Researcher: The target is a DUF4364 family protein from Clostridia, and the site is chemically mixed. Its Leu27, Leu30, Tyr41, Phe42 and Phe49 offer greasy and aromatic surface, but Arg31 and Lys45 sit among them with positive charge, and Glu46 adds a negative one. A binder has to cover the grease without stranding the charges. These are the sequences.

Target: MNIEAIAQNKLLILYLLKTINIPLSELQILRTVTENNWLNYFDLKECMFELMESNLVEQRETPSGNFYSVTELGKNTLFYLEKELLSSQRRAIDEYCDANRDELRLETELSAEYLKIDEGEYKVMLKVLENSVPVFELNLITYSQATAEAFIGKWKRVAPKIYRRTYDDLAE

Starting binder, 77 residues: MTFKELLIEKVGLPEEEANIFIENAIKSPMSIKEYLKKVRKVDPAFSGLTDEQIEEYAKAFEQYKRDNPDYVKEVLQ

Structure prediction before any mutation:
């Protein structure tokens, strides 16, 4: 494969995905590149389409959506071409990944669901996962759908604190 | 239906992605019709939009901007 013609935007995405070193959802990638003004919406969508066509990025389907990671071919391509990406751009990506990796991992390693277990009773199931295995789980009974949905909506924001505090309290 | 509702309910975007789409469409120098035609080519979620639907969506986008002037000012800041 001739990899010398790869566009700068594709190289940016490859570098991001390799450096973050966890699978990301398309929404996480999109938010990252648009918030940092690295790519706009259309440019990301075009690049992701082309990177998957070229087998440099792979998609994995999960119940919570599609996640993307760099392939071995993508890593090899990046090994030969990463210096074509400006050093300032590489540094910006490195700094972003160092600052945000844990939060991004938590977003994909959290689960929040509820189910109706009886008339007027709802079980809320809140989880932290590691490698798809629940390592922390809260089950709460609520008495309205609105309360259950409110708990679901808050889990992503509060989970790291609750998990860390619980672990520290029990481990000390 | 509002433009955001069209993106969520008809195109099937998550709400956060719809917000990002709208923000980037407001910032874009392209007309919304050109923007939608280009996205249709590369995003499977949009691939089923007809030219007639794109006209409909473009009208909804312009109405969305008229209905949310403070947000438009914030985005263009």
């Amino acid at each position: 494969m001739n990899i010398e013609a790869i566009a700068q935007n594709k190289l940016l995405i490859l570098y991001l995905l390799k450096t973050i070193n966890i699978p990301l959802s398309e929404l996480q990638i999109l938010r990252t590149v648009t918030e940092n003004n690295w790519l706009n919406y259309f440019d990301l969508k075009e690049c992701m389409f082309e990177l998957m066509e070229s087998n440099l990025v792979e998609q994995r389907e999960t119940p919570s959506g599609n996640f993307y990671s760099v392939t071995e071919l993508g890593k090899n391509t990046l090994f030969y071409l990463e210096k074509e990406l400006l050093s300032s751009q590489r540094r910006a990506i490195d700094e972003y990944c160092d600052a945000n990796r844990d939060e991004l991992r938590l977003e994909t390693e959290l689960s929040a669901e509820y189910l109706k277990i009886d008339e007027g009773e709802y079980k809320v199931m809140l989880k932290v996962l590691e490698n798809s295995v629940p390592v922390f789980e809260l089950n709460l009974i609520t008495y309205s759908q609105a309360t259950a949905e409110a708990f679901i909506g808050k889990w992503k924001r509060v989970a790291p604190k609750i998990y860390r505090r619980t672990y520290d309290d029990l481990a000390e | 239906m509002t433009f955001k509702e069209l993106l969520i309910e008809k195109v099937g975007l998550p709400e956060e992605e719809a917000n990002i789409f709208i923000e980037n469409a407001i910032k874009s120098p392209m007309s919304i019709k050109e923007y939608l035609k280009k996205v249709r080519k590369v995003d499977p979620a949009f691939s089923g939009l007809t030219d007639e639907q794109i006209e409909e969506y473009a009208k909804a986008f312009e109405q969305y901007k008229r209905d949310n002037p403070d947000y438009v000012k914030e985005v263009l800041q």

How does the starting binder handle that mixture?

Modeller: In the model, two of its helices do most of the work. On helix 2, Glu16 packs against target Leu27 and pairs with Arg31, while Glu17 covers Leu30 and Tyr41, hydrogen-bonds to Tyr41 and pairs with Lys45. Ile20 sits on Leu30, Arg31 and Thr34, Phe21 lies on Tyr41, and Asn24 hydrogen-bonds to the backbone of Tyr41. On helix 3, Lys38 and Val42 reach Phe42, and Val42 also touches Lys45 and Glu46. Asp43, in the loop that follows, pairs with Lys45. All of this, structures and outcomes alike, is a structure prediction model's output, and no experiment has tested it.

Researcher: Start on helix 2. Asn19Glu and predicted binding: improved, impaired or no effect?

Modeller: No real effect is predicted, so the starting design remains the parent. Asn19 has no steady contact with the target, and neither does Glu19. The added negative charge probably has no partner close enough to matter.

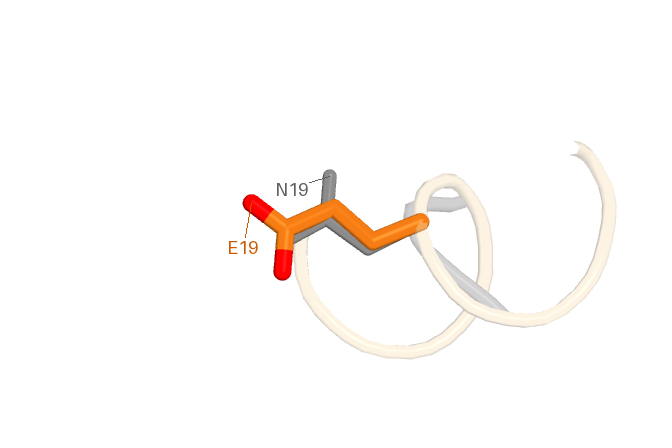
Close-up of Asn19Glu, with the old side chain in gray and the new one in orange; target residues would be blue, but none is close enough to be drawn. Only one of the repeated predictions is pictured each time, with dashes for its possible hydrogen bonds; some don't hold up in repeat predictions, and the text doesn't count them.

Researcher: On helix 3, would Val42Ile be expected to raise or lower binding relative to the parent?

Modeller: Raise it, by a plain margin in the predictions, so this mutant becomes the parent. Val42 packs on target Phe42, Lys45 and Glu46. Ile42 keeps all three and adds Phe49. The likely reason is size: one more carbon lets the side chain cover more of the greasy surface.

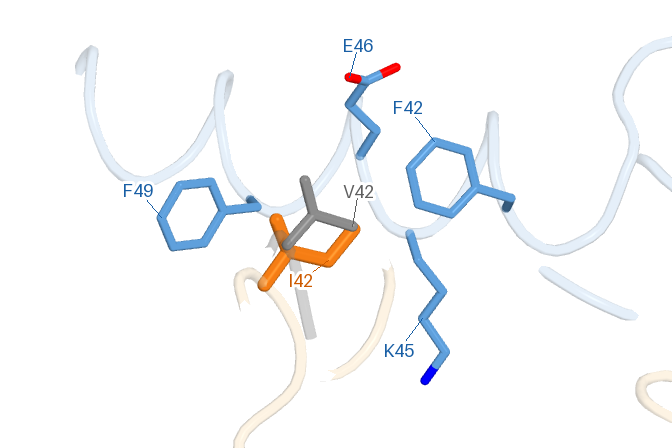
Close-up of Val42Ile with target residues Phe42, Lys45, Glu46 and Phe49.

Researcher: If grease helps there, what about Glu17Leu on helix 2? Does the computed affinity improve?

Modeller: No, the predicted affinity drops, and by a lot. The parent stays. Glu17 packs on Leu30 and Tyr41, hydrogen-bonds to Tyr41 and pairs with Lys45. With Leu17 the model no longer settles on a definite placement for the binder. Leucine can't offer charge or hydrogen bonding, which is probably what Lys45 and Tyr41 miss.

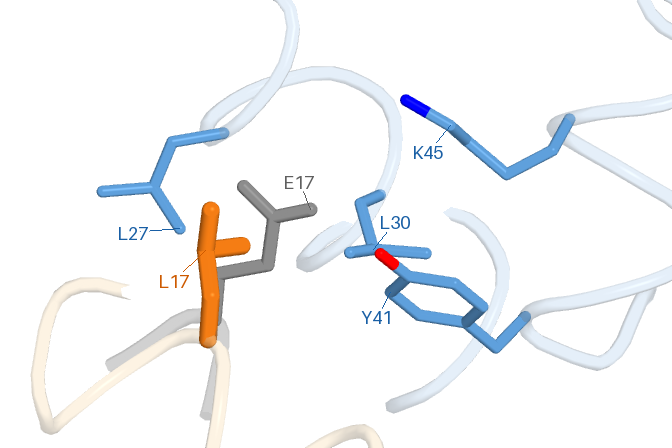
Close-up of Glu17Leu with target residues Leu27, Leu30, Tyr41 and Lys45.

Researcher: Its neighbour, then. Is Glu16Val likely to make the binder stickier toward the target?

Modeller: No, it's predicted to be far less sticky, and the parent is kept. Glu16 touches Leu27 and pairs with Arg31, although it also lies near the target's Glu35, a like charge. Removing that mild repulsion doesn't pay: the mutant has no dependable predicted pose. Valine could still touch leucine but can't answer the arginine's charge, which is the likeliest cost.

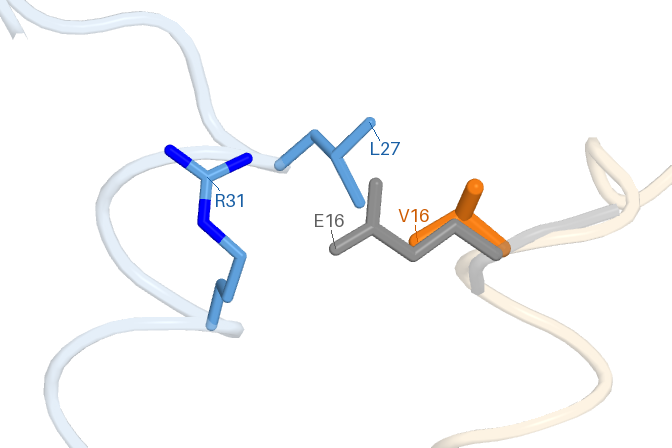
Close-up of Glu16Val with target residues Leu27 and Arg31.

Researcher: If Phe21Gln were made, also on helix 2, would predicted binding suffer?

Modeller: Yes, severely, so the parent is unchanged. Phe21 packs on target Tyr41, ring against an aromatic residue. Gln21 is polar and has no ring, and the predicted complex loses its definition. Tyr41 seems to need a greasy, aromatic partner here, though only glutamine has been compared.

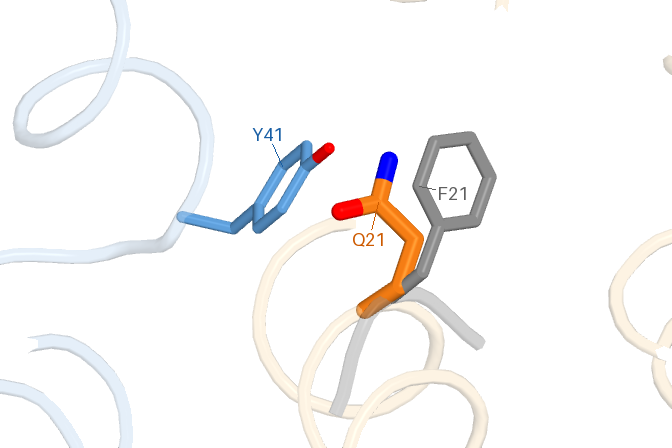
Close-up of Phe21Gln with target residue Tyr41.

Researcher: Could Ile20Ala, one position back, give the binder a tighter hold in the model?

Modeller: No, a much looser hold is predicted, and the parent carries on. In the parent, Ile20 packs on Leu30 and Thr34. Ala20 keeps only a stub of that side chain, and the model can't place the mutant with confidence. The probable cause is lost greasy contact.

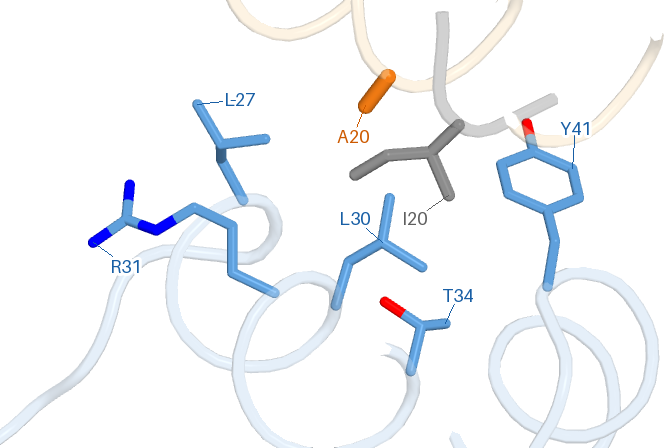
Close-up of Ile20Ala with target residues Leu27, Leu30, Arg31, Thr34 and Tyr41.

Researcher: Back to helix 3. Lys38Val and predicted binding: better, worse or no different?

Modeller: Much worse, so the parent stands. Lys38 lies against target Phe42. Valine is greasier but much shorter, and the docked arrangement becomes uncertain. Perhaps the long lysine chain covers the ring in a way valine can't reach, but a single contact is thin evidence for so large a drop.

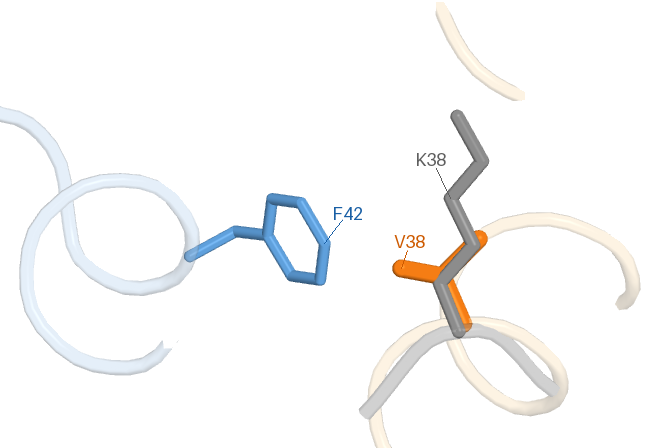
Close-up of Lys38Val, laid onto the earlier design's pose, with target residue Phe42.

Researcher: Return to position 20 with a gentler change. Would Ile20Val be expected to raise or lower binding?

Modeller: Lower it, again by a large predicted margin, and the parent stays put. Valine is only one carbon smaller than isoleucine, yet the model still loses a trustworthy pose. Together with the alanine result, this suggests that the contact with Leu30 and Thr34 needs isoleucine's full size. The scale of the loss is surprising for so small a trim.

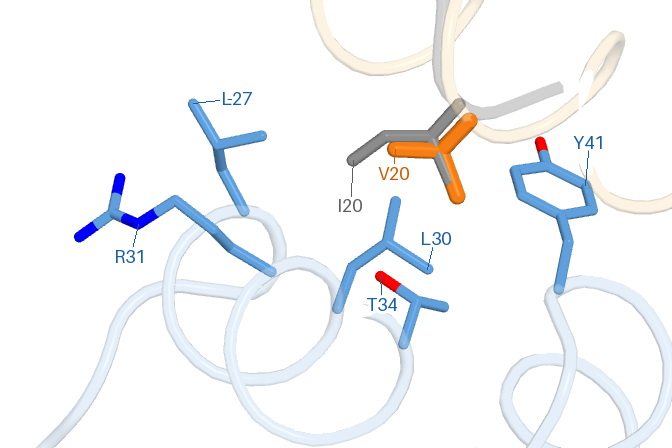
Close-up of Ile20Val with target residues Leu27, Leu30, Arg31, Thr34 and Tyr41.

Researcher: Now the loop. Does Asp43Ala improve the predicted affinity for the target?

Modeller: No, it falls sharply, and the parent is retained. Asp43 packs on target Lys45 and forms a salt bridge with it. Ala43 has no steady contact with the target at all. The loss of a negative charge beside a lysine is the natural explanation.

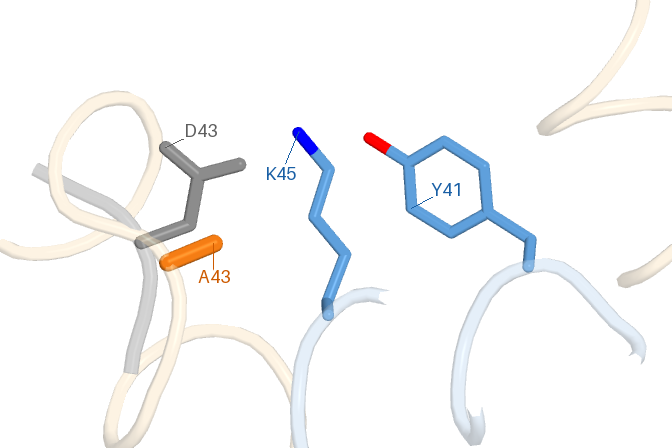
Close-up of Asp43Ala with target residues Tyr41 and Lys45.

Researcher: Position 17 again, this time with an aromatic ring. Is Glu17Phe likely to be stickier?

Modeller: No, far less sticky by prediction, so no change of parent. This mutant does keep a readable interface. Phe17 packs on Leu30 and Tyr41 and gains Leu27, and the binder's Asp43 picks up a hydrogen bond to Tyr41. But the hydrogen bond and salt bridge made by Glu17 are gone, and Ile42 loses Phe49. Extra grease apparently doesn't make up for the missing charge near Lys45.

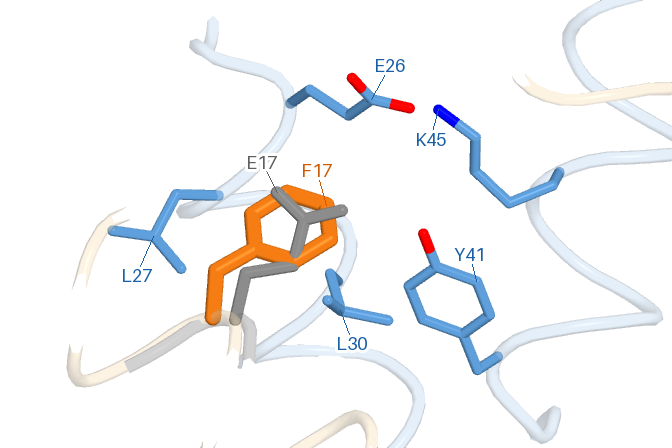
Close-up of Glu17Phe with target residues Glu26, Leu27, Leu30, Tyr41 and Lys45.

Researcher: Something remote, on helix 5. If Val72Phe were made, would binding suffer in the model?

Modeller: Yes, heavily, and the parent is kept. Val72 has no steady contact with the target, and the mutant has no reliable pose to inspect. The contacts therefore don't explain the result. The larger ring may disturb the binder itself, but that is a guess.

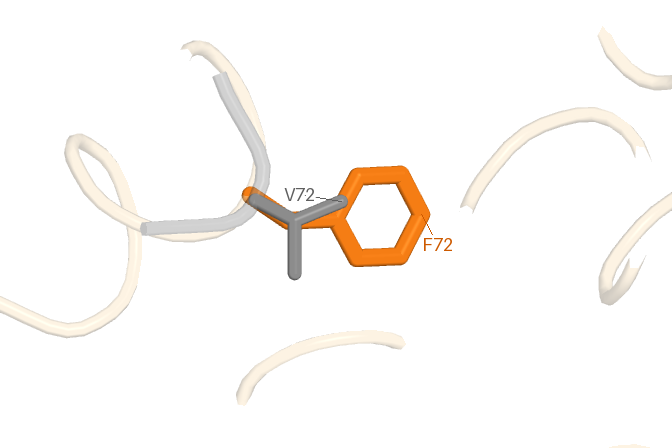
Close-up of Val72Phe; no target residue is close enough to be drawn.

Researcher: Position 17 could stay polar without the charge. Could Glu17Asn give a tighter hold?

Modeller: No, a far looser one is expected, and the parent remains. Asn17 is shorter than Glu17 and uncharged. It could in principle hydrogen-bond, but it can't form the salt bridge to Lys45, and the predicted placement falls apart. Polarity alone doesn't seem to be enough here.

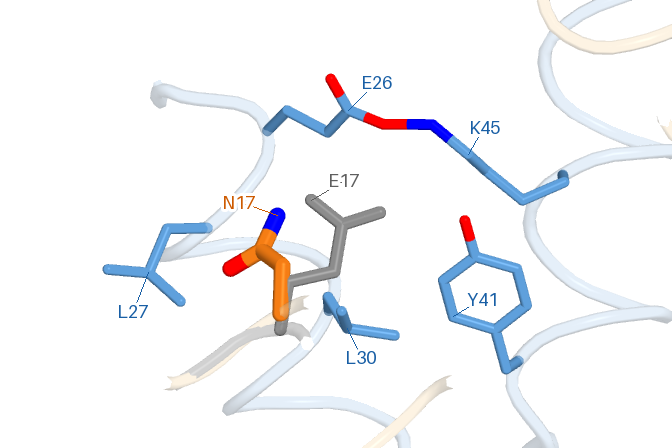
Close-up of Glu17Asn with target residues Glu26, Leu27, Leu30, Tyr41 and Lys45.

Researcher: On helix 3, Val39Leu and predicted binding: improved, impaired or unchanged?

Modeller: Improved, by a plain margin, and this mutant is the new parent, carrying Ile42 and Leu39 together. Val39 only grazes target Tyr41 and Phe42. Leu39 packs firmly on both and on Lys45 as well. Binder Ile42 gives up its contact with target Phe42, but the longer leucine probably more than covers that loss.

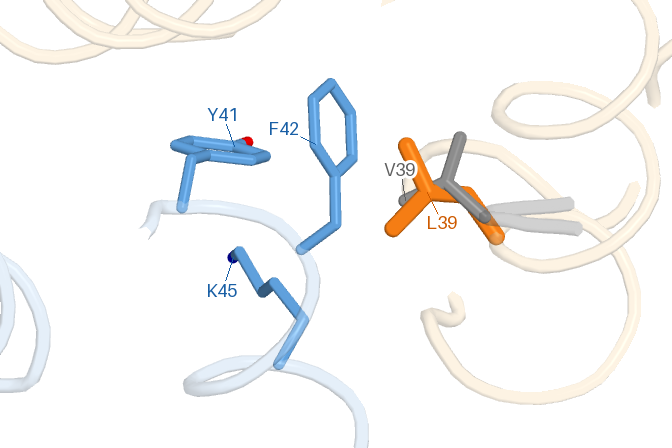
Close-up of Val39Leu with target residues Tyr41, Phe42 and Lys45.

Researcher: With that parent, would Glu17Gly be expected to raise or lower binding?

Modeller: Lower it, plainly, so the parent holds. Gly17 has no side chain, and only faint touches on Leu27, Leu30 and Tyr41 remain. Elsewhere, Pro14 gains Leu27 and Ile42 regains Phe42, but these don't appear to compensate for the lost hydrogen bond and salt bridge.

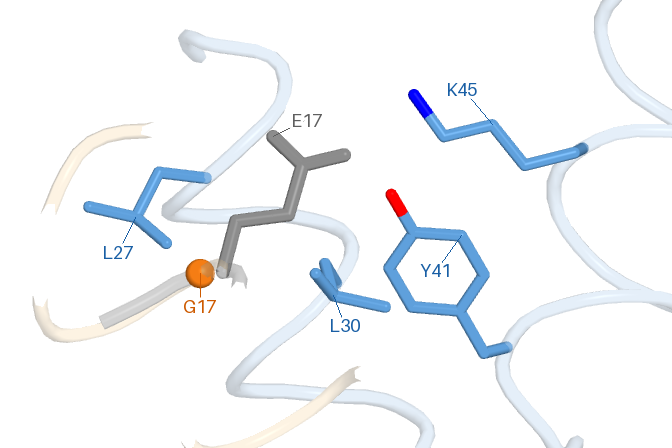
Close-up of Glu17Gly with target residues Leu27, Leu30, Tyr41 and Lys45.

Researcher: And Ile42Leu, the same size in a different shape? Does the computed affinity improve?

Modeller: No, it holds about steady, and the parent is kept. Ile42 packs on Lys45, Glu46 and Phe49. Leu42 keeps Glu46 and Phe49 and exchanges Lys45 for Phe42, while Pro14 gains Leu27. Two greasy side chains of equal size seem to serve about equally well.

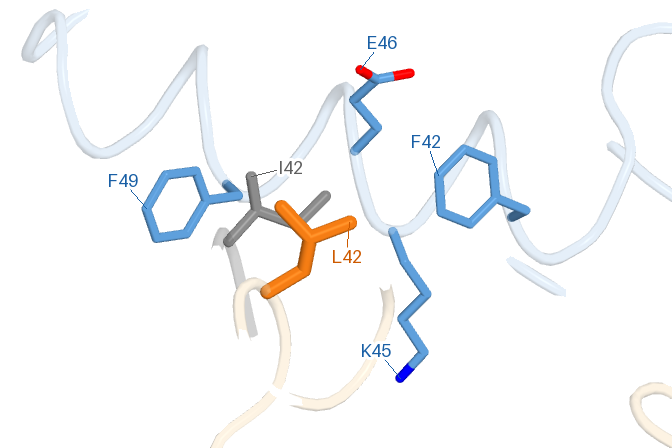
Close-up of Ile42Leu with target residues Phe42, Lys45, Glu46 and Phe49.

Researcher: So which design comes out on top?

Modeller: The Val42Ile/Val39Leu mutant, predicted to be far better than the starting binder.

Best design: MTFKELLIEKVGLPEEEANIFIENAIKSPMSIKEYLKKLRKIDPAFSGLTDEQIEEYAKAFEQYKRDNPDYVKEVLQ

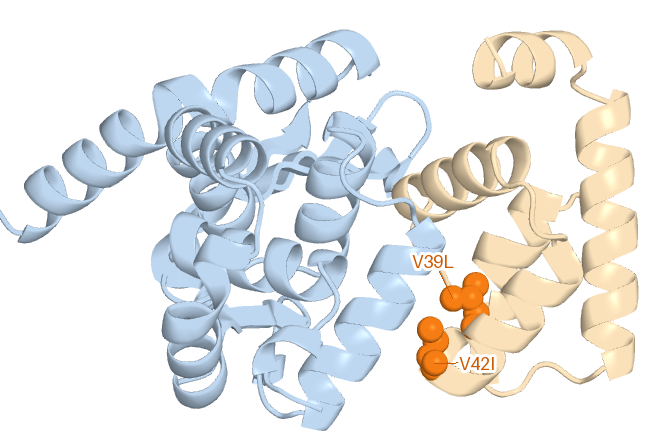
The whole final complex, with the target in pale blue, the binder in pale orange, and the side chains that differ from the start as orange spheres.

Researcher: What does this target want from a binder, then?

Modeller: The predictions favor acids facing its positive charges: Glu16 for Arg31, and Glu17 and Asp43 for Lys45. Position 17 is the best tested, and leucine, phenylalanine, asparagine and glycine all fall short there. Between those charges, they favor well-fitted grease: Ile20 at full size against Leu30 and Thr34, and Phe21 on Tyr41. On helix 3, leucine at 39 and either isoleucine or leucine at 42 cover the surface around Phe42, Lys45 and Phe49 better than the original valines. Lys38 is best left alone, though the reason is less clear. Asn24 keeps its hydrogen bond to the backbone of Tyr41, but no substitution has tested it.

What to avoid is trading an acid for grease, trimming Ile20, or assuming that a position away from the interface is free to change. Asn19 tolerates glutamate, but Val72 does not tolerate phenylalanine.